Replacements in a minibinder against an actinomycete cyclase/dehydrase

The target was a cyclase/dehydrase from Actinomycetes, with this sequence: MPTVRTSVDIPDVGIDHVWKVVCDFEKHPQYMADVLEIRYLERDAVNALSSWRVLLNGSELTWEEKDVFHPPHRIDFDQTEGDLEVFRGSWTLTETDSGVNVVLEIEFDLGIPSLAAVLDPVGIQAIHSNSRSMLTAISERRPEPAAR

The starting minibinder, 70 residues long, had this sequence: MTREEKLAMYKRQLRDIRRGIREAGLEPALAHAKNADPTTAEGRELRRFGRIVQDLEDYLKQKIEELENQ

Computed backbone of the complex, before any changes:
Amino acid sequence: MPTVRTSVDIPDVGIDHVWKVVCDFEKHPQYMADVLEIRYLERDAVNALSSWRVLLNGSELTWEEKDVFHPPHRIDFDQTEGDLEVFRGSWTLTETDSGVNVVLEIEFDLGIPSLAAVLDPVGIQAIHSNSRSMLTAISERRPEPAAR
Amino acid sequence: MTREEKLAMYKRQLRDIRRGIREAGLEPALAHAKNADPTTAEGRELRRFGRIVQDLEDYLKQKIEELENQ
């Protein structure tokens, strides 16, 4: 079962800023072209259930996922229902000397085992491309300047 | 990656997927996928499978055409 790990180093920001941007899933479609819709179905301080609609290499995939939040460093997620057989992983935020590092790790299974040898490499590339685009978009969301 | 490297990658991916479908004997299942019974779990899975494969083939064809026209 393939795992894709993508990261970005975001300079000159605090971890609380990056945590807010990453956790605000419902705003991601506003600035992430391949994320079409995200809606929280349930949400409290530690857990969420959310629905996602995303383009992956031209295919519109939908799923629901459970998220467990460990502020301000980690989100664990796992698909509860949807178009994939397996979709799970984590966001990991780490303070660095110059800012914040964000790692998005995704383990996936398309659920088409007879074609896995030919589809998994394509899925790996597609998920890496989408993850890079998401992390780049997150890195470009800068803190609002102080009002004074 | 360069344009030429991307083009080679997409062409290889499309060729490998088509060969994989043929070698697995999946052409009949894919031909029926859009008409599978959506009220059964088996029919929904076949529809999902057919949609994902068809969308991916269409995506790869589109990218190849775009790069060849640059």
């Amino acid at each position: 079962m393939p795992t894709v790990r993508t990261s970005v180093d975001i300079p000159d920001v605090g971890i609380d800023h990056v945590w807010k941007v990453v956790c605000d899933f419902e705003k991601h479609p506003q600035y992430m072209a391949d994320v079409l819709e995200i809606r929280y179905l349930e949400r409290d301080a530690v857990n969420a259930l959310s629905s996602w609609r995303v383009l992956l290499n031209g295919s519109e995939l939908t799923w629901e996922e459970k998220d467990v939040f460990h502020p301000p460093h980690r989100i664990d997620f796992d698909q509860t229902e949807g178009d994939l057989e397996v979709f799970r992983g984590s966001w990991t935020l780490t303070e660095t000397d110059s800012g914040v590092n964000v790692v998005l790790e995704i383990e996936f299974d398309l659920g088409i085992p007879s074609l896995a040898a030919v589809l998994d490499p394509v899925g790996i590339q597609a998920i890496h491309s989408n993850s890079r685009s998401m992390l780049t978009a997150i890195s470009e969301r800068r803190p609002e300047p102080a009002a004074r | 990656m360069t344009r030429e490297e991307k083009l080679a990658m997409y062409k290889r991916q499309l060729r490998d997927i088509r060969r994989g479908i043929r070698e697995a004997g999946l052409e009949p299942a894919l031909a029926h996928a859009k008409n599978a019974d959506p009220t059964t779990a088996e029919g929904r899975e076949l529809r999902r499978f057919g949609r994902i494969v068809q969308d991916l083939e269409d995506y790869l064809k589109q990218k190849i055409e775009e790069l060849e026209n640059q």

Every structure and binding outcome described here was predicted by computation, and none was measured in an experiment.

The first variant put asparagine in place of Asp58, on the binder's third helix. Engineered into the starting design, this replacement preserved predicted binding. Neither side chain made a lasting contact with the target, so removing the charge apparently had little to act on. The starting design remained the template, meaning the best design so far, on which the next variant was built.

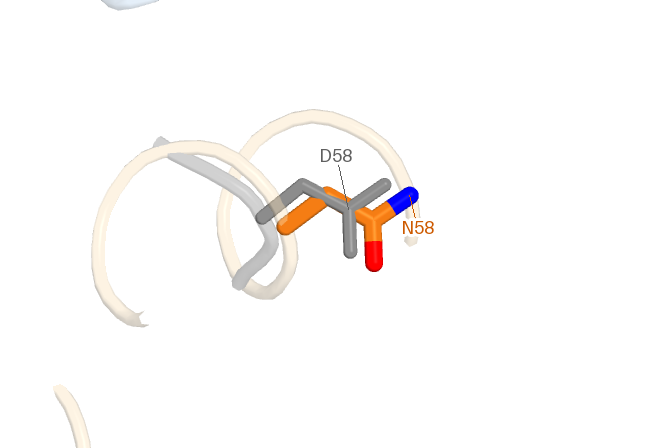
Asparagine in place of Asp58, with the old side chain gray and the new one orange; target residues, blue in close-ups, are here too distant to be drawn. Throughout, dashed lines are the polar contacts of just the one model drawn; some don't hold up in repeat predictions, and the text doesn't count them.

When arginine was introduced in place of Tyr59, the modelled complex was weaker. The tyrosine, also on the third helix, had rested against the target's Asn57. With arginine the binder could not be placed reliably, so we can only infer that an aromatic ring suited this spot better than a flexible, charged chain. Tyr59 stayed.

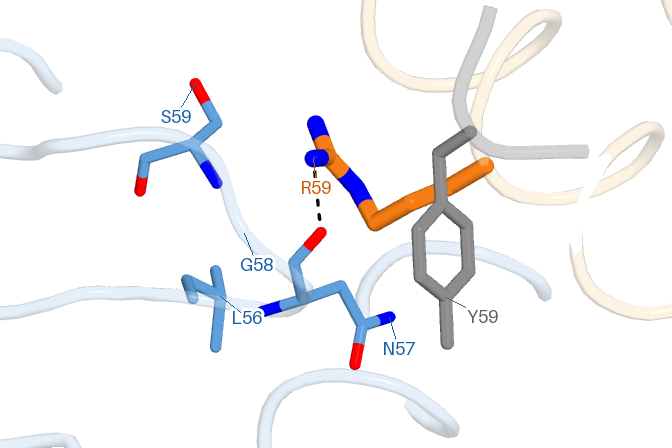
Arginine in place of Tyr59, with the target's Leu56, Asn57, Gly58 and Ser59.

If the binder was given valine in place of Ile21, on its first helix, predicted binding stayed flat. Both side chains lay against Leu115 in a target loop. Valine is one carbon smaller but similarly branched and nonpolar, which seemed sufficient for that contact. The template kept its isoleucine.

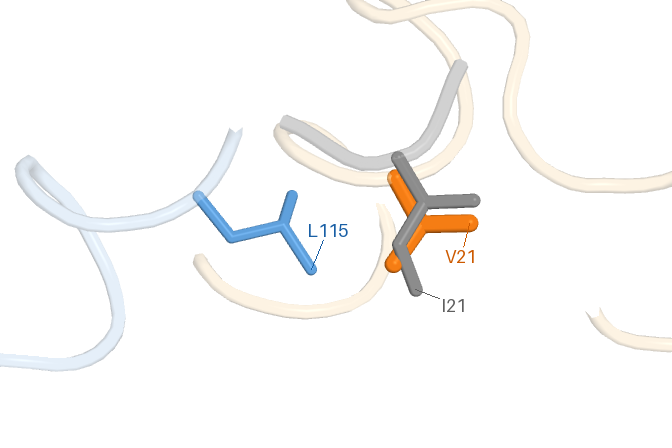
Valine in place of Ile21, beside the target's Leu115.

Now consider isoleucine in place of Gly20, which worsened predicted binding. This first-helix glycine had only grazed the target's Leu115, and the variant gave no dependable arrangement of the two proteins. Isoleucine branches right next to the backbone and may have been awkward to accommodate, but there were no new contacts to check that idea against. The replacement was dropped.

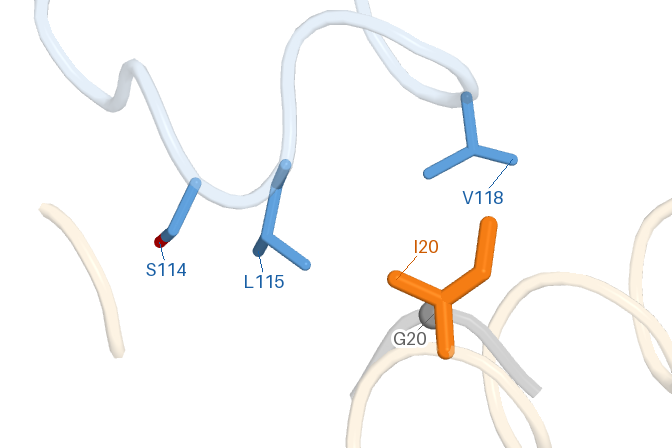
Isoleucine in place of Gly20, with the target's Ser114, Leu115 and Val118.

With glutamate in place of Arg48, the target was predicted to be engaged far worse than by the template. From the third helix, the arginine had leaned on the target's Asp83 and hydrogen-bonded to the backbone of Asp83, Leu110 and Gly111. The variant had no trustworthy bound position. Glutamate cannot donate those bonds, and it would bring a negative charge toward Asp83, so repulsion was a plausible cause. Arg48 was retained.

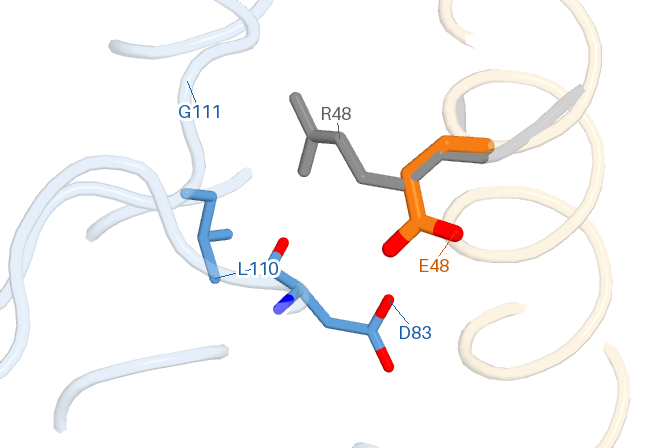
Glutamate in place of Arg48, laid onto the earlier design's pose, with the target's Asp83, Leu110 and Gly111.

Next came isoleucine in place of Phe49, on the third helix. Engineered into the template, it tightened predicted binding by a large margin. Phenylalanine had touched the target's Ile112 and Leu115, whereas isoleucine touched only Ile112, and the binder shifted on the target. The binder's Ile17 now reached the target's Val118, and the binder's Ile52 met the target's Leu84 and Leu110, although its Arg51 lost a hydrogen bond to the target backbone at Glu60. The gain probably came from this broader hydrophobic fit. This variant became the template.

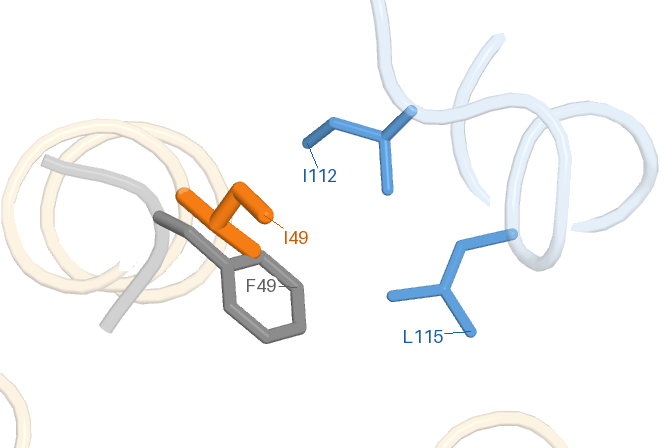
Isoleucine in place of Phe49, with the target's Ile112 and Leu115.

When phenylalanine was introduced in place of Leu60, farther along that helix, the computed complex was far weaker. Either residue contacted the target's Val122, but other contacts disappeared: the binder's Gln13, Asp16 and Ile52 came away from the target's Val122, Val118 and Leu84, respectively. That pattern suggested that the larger, stiffer ring propped the surfaces apart. Leu60 stayed.

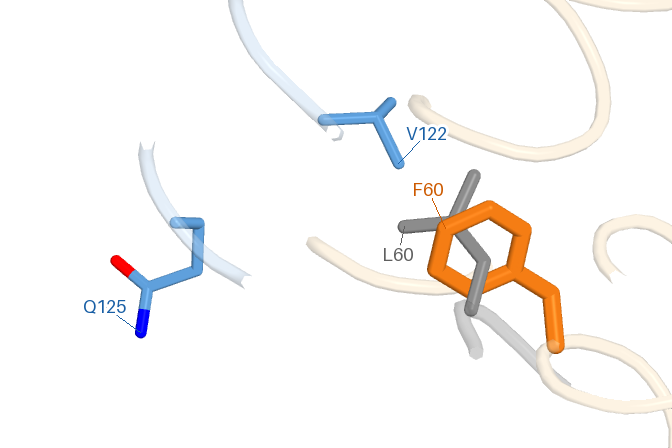
Phenylalanine in place of Leu60, with the target's Val122 and Gln125.

If alanine was put in place of Asp55, predicted binding went up. In the template, this third-helix aspartate had sat against the target's Ser59, while alanine settled against the target's Leu56, on a strand. A methyl group suits a leucine neighbor, avoids the cost of partly burying a charge, and favors a helix, so any of these may have helped. Ala55 was carried forward with Ile49.

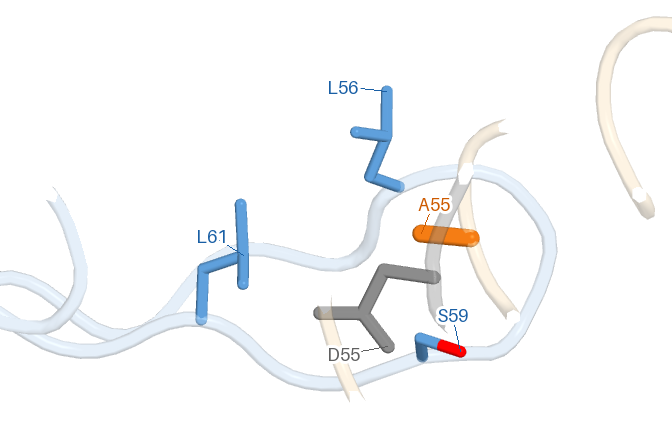
Alanine in place of Asp55, with the target's Leu56, Ser59 and Leu61.

Consider tryptophan in place of Ile49, which left modelled binding about where it was. Tryptophan kept the contact with the target's Ile112 and added a hydrogen bond to the target backbone at Gly111, with no clear benefit. Notice that so large a residue was tolerated, which argued against small size alone as the reason isoleucine had beaten phenylalanine. The template kept Ile49.

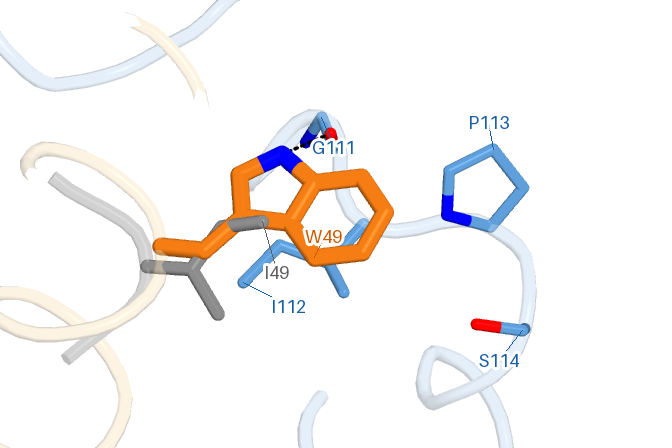
Tryptophan in place of Ile49, with the target's Gly111, Ile112, Pro113 and Ser114.

With phenylalanine in place of Leu60 again, now alongside Ala55, predicted engagement of the target was far worse than the template's. The ring still met the target's Val122. The binder's Ile17 gained a contact there too, and its Ala55 backbone hydrogen-bonded to the target's Asn57. However, the binder's Gln13 and Tyr59 both lost hold of Val122, and Gln13 gave up a hydrogen bond to the target's Gln125. Once more the ring seemed to displace its neighbors, and it was not kept.

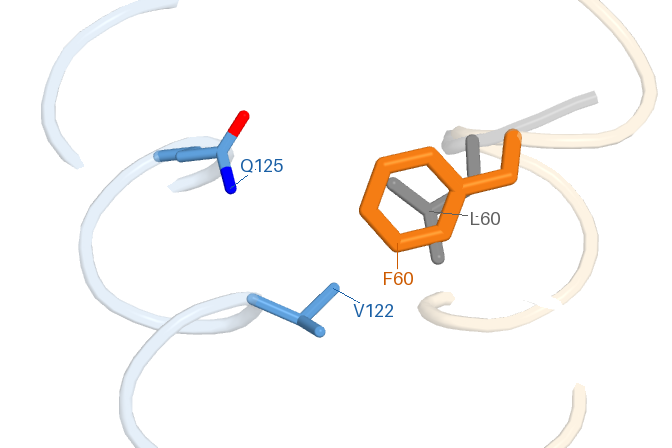
Phenylalanine in place of Leu60 on the Ala55 template, with the target's Val122 and Gln125.

Engineered into the template, glutamate in place of Gln62 preserved computed binding. The glutamine, late in the third helix, had only brushed the target's Asn57, and glutamate formed a hydrogen bond with it. A bond at the edge of an interface competes with water, which may be why it added so little. The template was unchanged.

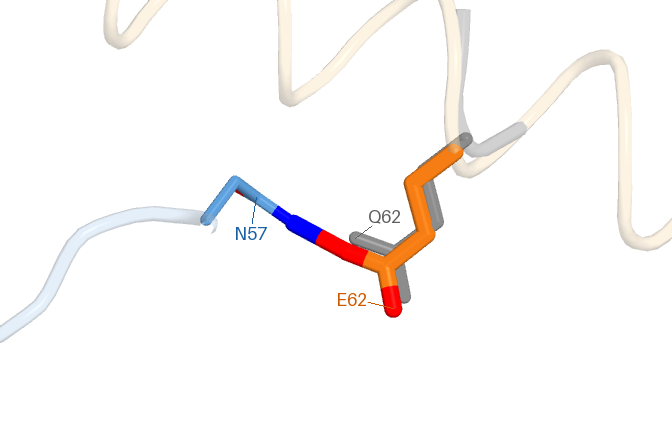
Glutamate in place of Gln62, beside the target's Asn57.

When leucine was introduced in place of Gly20, the predicted complex was about as tight as before. Leucine lay against the target's Leu115 and Val118, where glycine had scarcely reached Leu115, yet the added contact brought no clear gain. Leucine branches farther from the backbone than isoleucine and perhaps fitted more easily, though the two were tried on different templates. Gly20 remained.

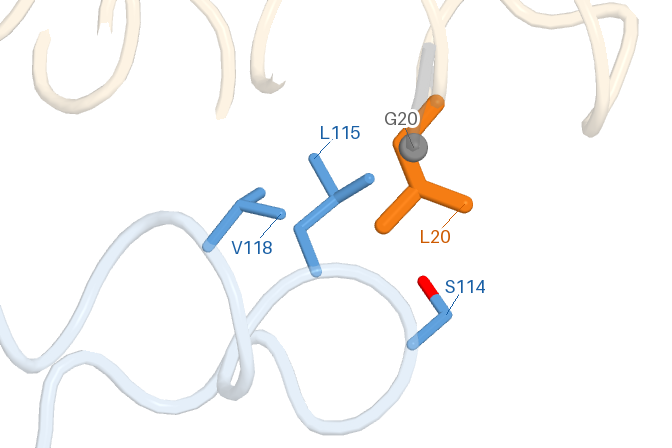
Leucine in place of Gly20, with the target's Ser114, Leu115 and Val118.

If asparagine was put in place of Asp58 on this later template, predicted binding rose. Aspartate had made only glancing contact with the target's Asn57 and Ser59, whereas asparagine nestled against Asn57 and hydrogen-bonded to its backbone. The binder's Arg51 also gained a hydrogen bond from its own backbone to the target's Ser59, and recovered the one to the target backbone at Glu60. Recall that this replacement had been neutral at the start. Presumably the intervening changes had brought position 58 close enough to use an amide, which can donate a hydrogen bond as aspartate cannot. Asn58 joined the template.

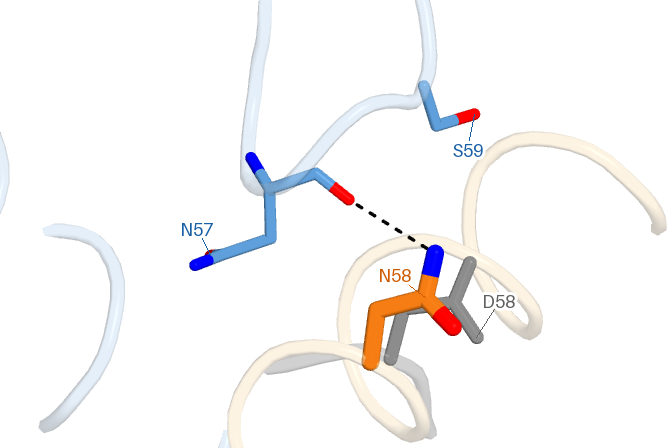
Asparagine in place of Asp58, with the target's Asn57 and Ser59.

Consider glutamate in place of Ala24, on the first helix, which made little difference to predicted binding. Alanine had been at the limit of contact with the target's Ser114 and Leu115. Glutamate rested on Ser114, while the binder's Arg51 lost its bond to the target backbone at Glu60. The gain and loss may have offset each other, and Ala24 stayed.

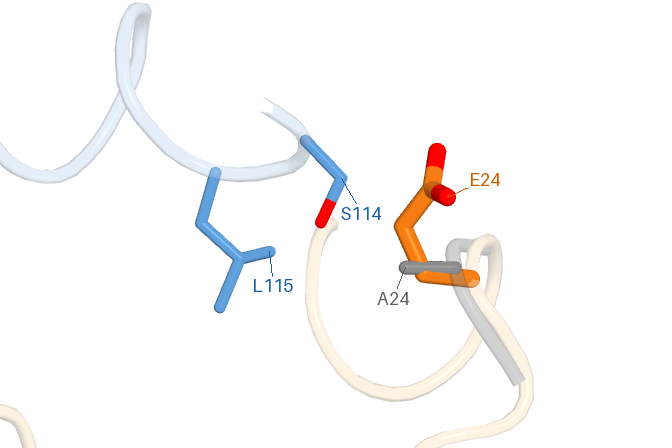
Glutamate in place of Ala24, with the target's Ser114 and Leu115.

With isoleucine in place of Arg48, the target was predicted to be engaged about as well as by the template. Isoleucine stayed against the target's Asp83 but gave up the hydrogen bonds to the target backbone at Asp83, Leu110 and Gly111. Meanwhile, the backbone of the binder's Ala55 gained one to the target's Ser59. Arginine's bonds thus looked dispensable on this template, pointing to charge as the likelier trouble with glutamate earlier. The template kept Arg48.

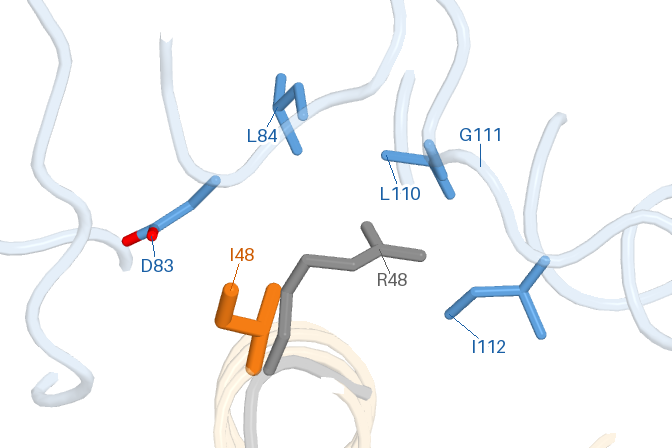
Isoleucine in place of Arg48, with the target's Asp83, Leu84, Leu110, Gly111 and Ile112.

When proline was introduced in place of Arg48, the modelled complex was weaker. Like isoleucine, proline touched the target's Asp83 without making arginine's hydrogen bonds. This time, though, the binder's Arg51 also lost its salt bridge to Asp83 and its bond to the target backbone at Glu60. Proline constrains the backbone and lacks an amide hydrogen, so it may have disturbed the helical turn that positioned Arg51. It was set aside.

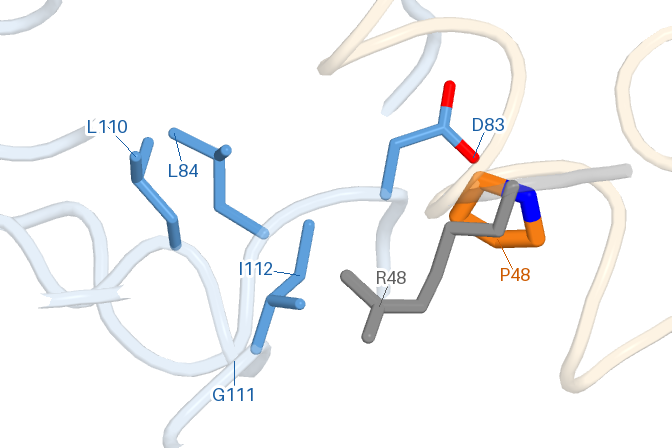
Proline in place of Arg48, with the target's Asp83, Leu84, Leu110, Gly111 and Ile112.

If the binder was given tyrosine in place of Ala24, computed binding held level. Tyrosine leaned on the target's Ser114, where alanine had merely skimmed Ser114 and Leu115. As with glutamate, reaching this small polar loop residue seemed to offer little, and the replacement was not adopted.

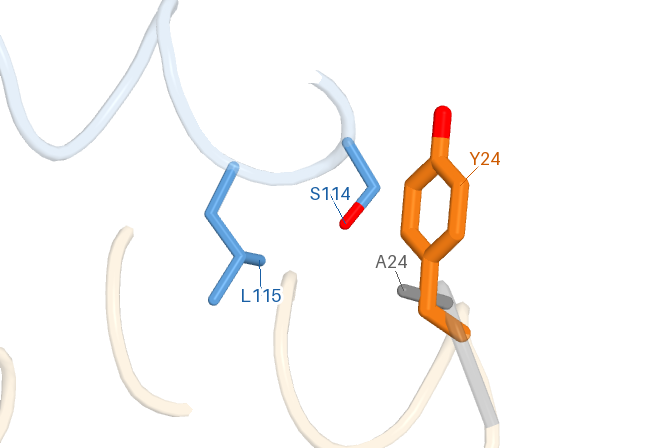
Tyrosine in place of Ala24, with the target's Ser114 and Leu115.

The best design overall therefore carried isoleucine in place of Phe49, alanine in place of Asp55 and asparagine in place of Asp58. It was predicted to bind far better than the starting design, and its interface was modelled with confidence.

Its sequence was: MTREEKLAMYKRQLRDIRRGIREAGLEPALAHAKNADPTTAEGRELRRIGRIVQALENYLKQKIEELENQ

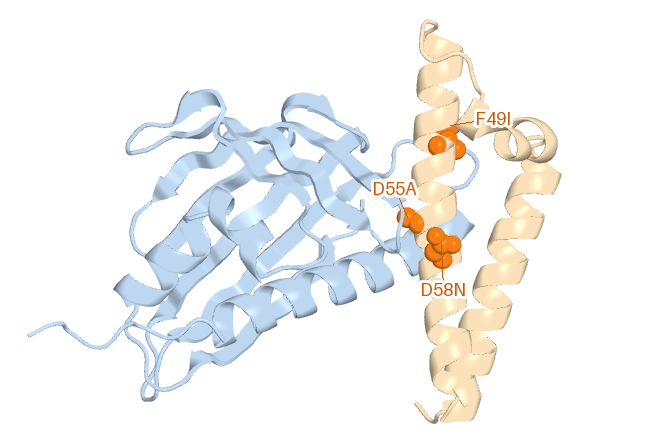
The whole final complex, with the target pale blue, the binder pale orange and the side chains that differ from the start as orange spheres.

So what did this target want from a binder? The predictions favored a broad nonpolar face. The binder's Ile17, Leu56, Tyr59 and Leu60 gathered around Val122 on a target helix, flanked by the binder's Gln13 and Asp16. The binder's Ile21 and Leu26 covered the target's Leu115, its Ile49 and Ile52 met the target's Ile112, and Ile52 also reached the target's Leu84 and Leu110. Among the binder positions varied, the predictions favored isoleucine or tryptophan at 49, isoleucine or valine at 21, a small nonpolar alanine at 55, tyrosine at 59 and leucine at 60.

Beside that face, they favored a neutral amide at binder position 58, once it could reach the target's Asn57. The best design also paired its Arg51 with the target's Asp83, while binder position 48 accepted arginine or isoleucine. In the binder, the predictions argued against glutamate or proline at 48, phenylalanine at 49 or 60, arginine at 59 and isoleucine at 20. Extra contacts from positions 20, 24 and 62 brought no clear predicted gain, and a replacement's effect on its neighbors' contacts often seemed to matter more than its own.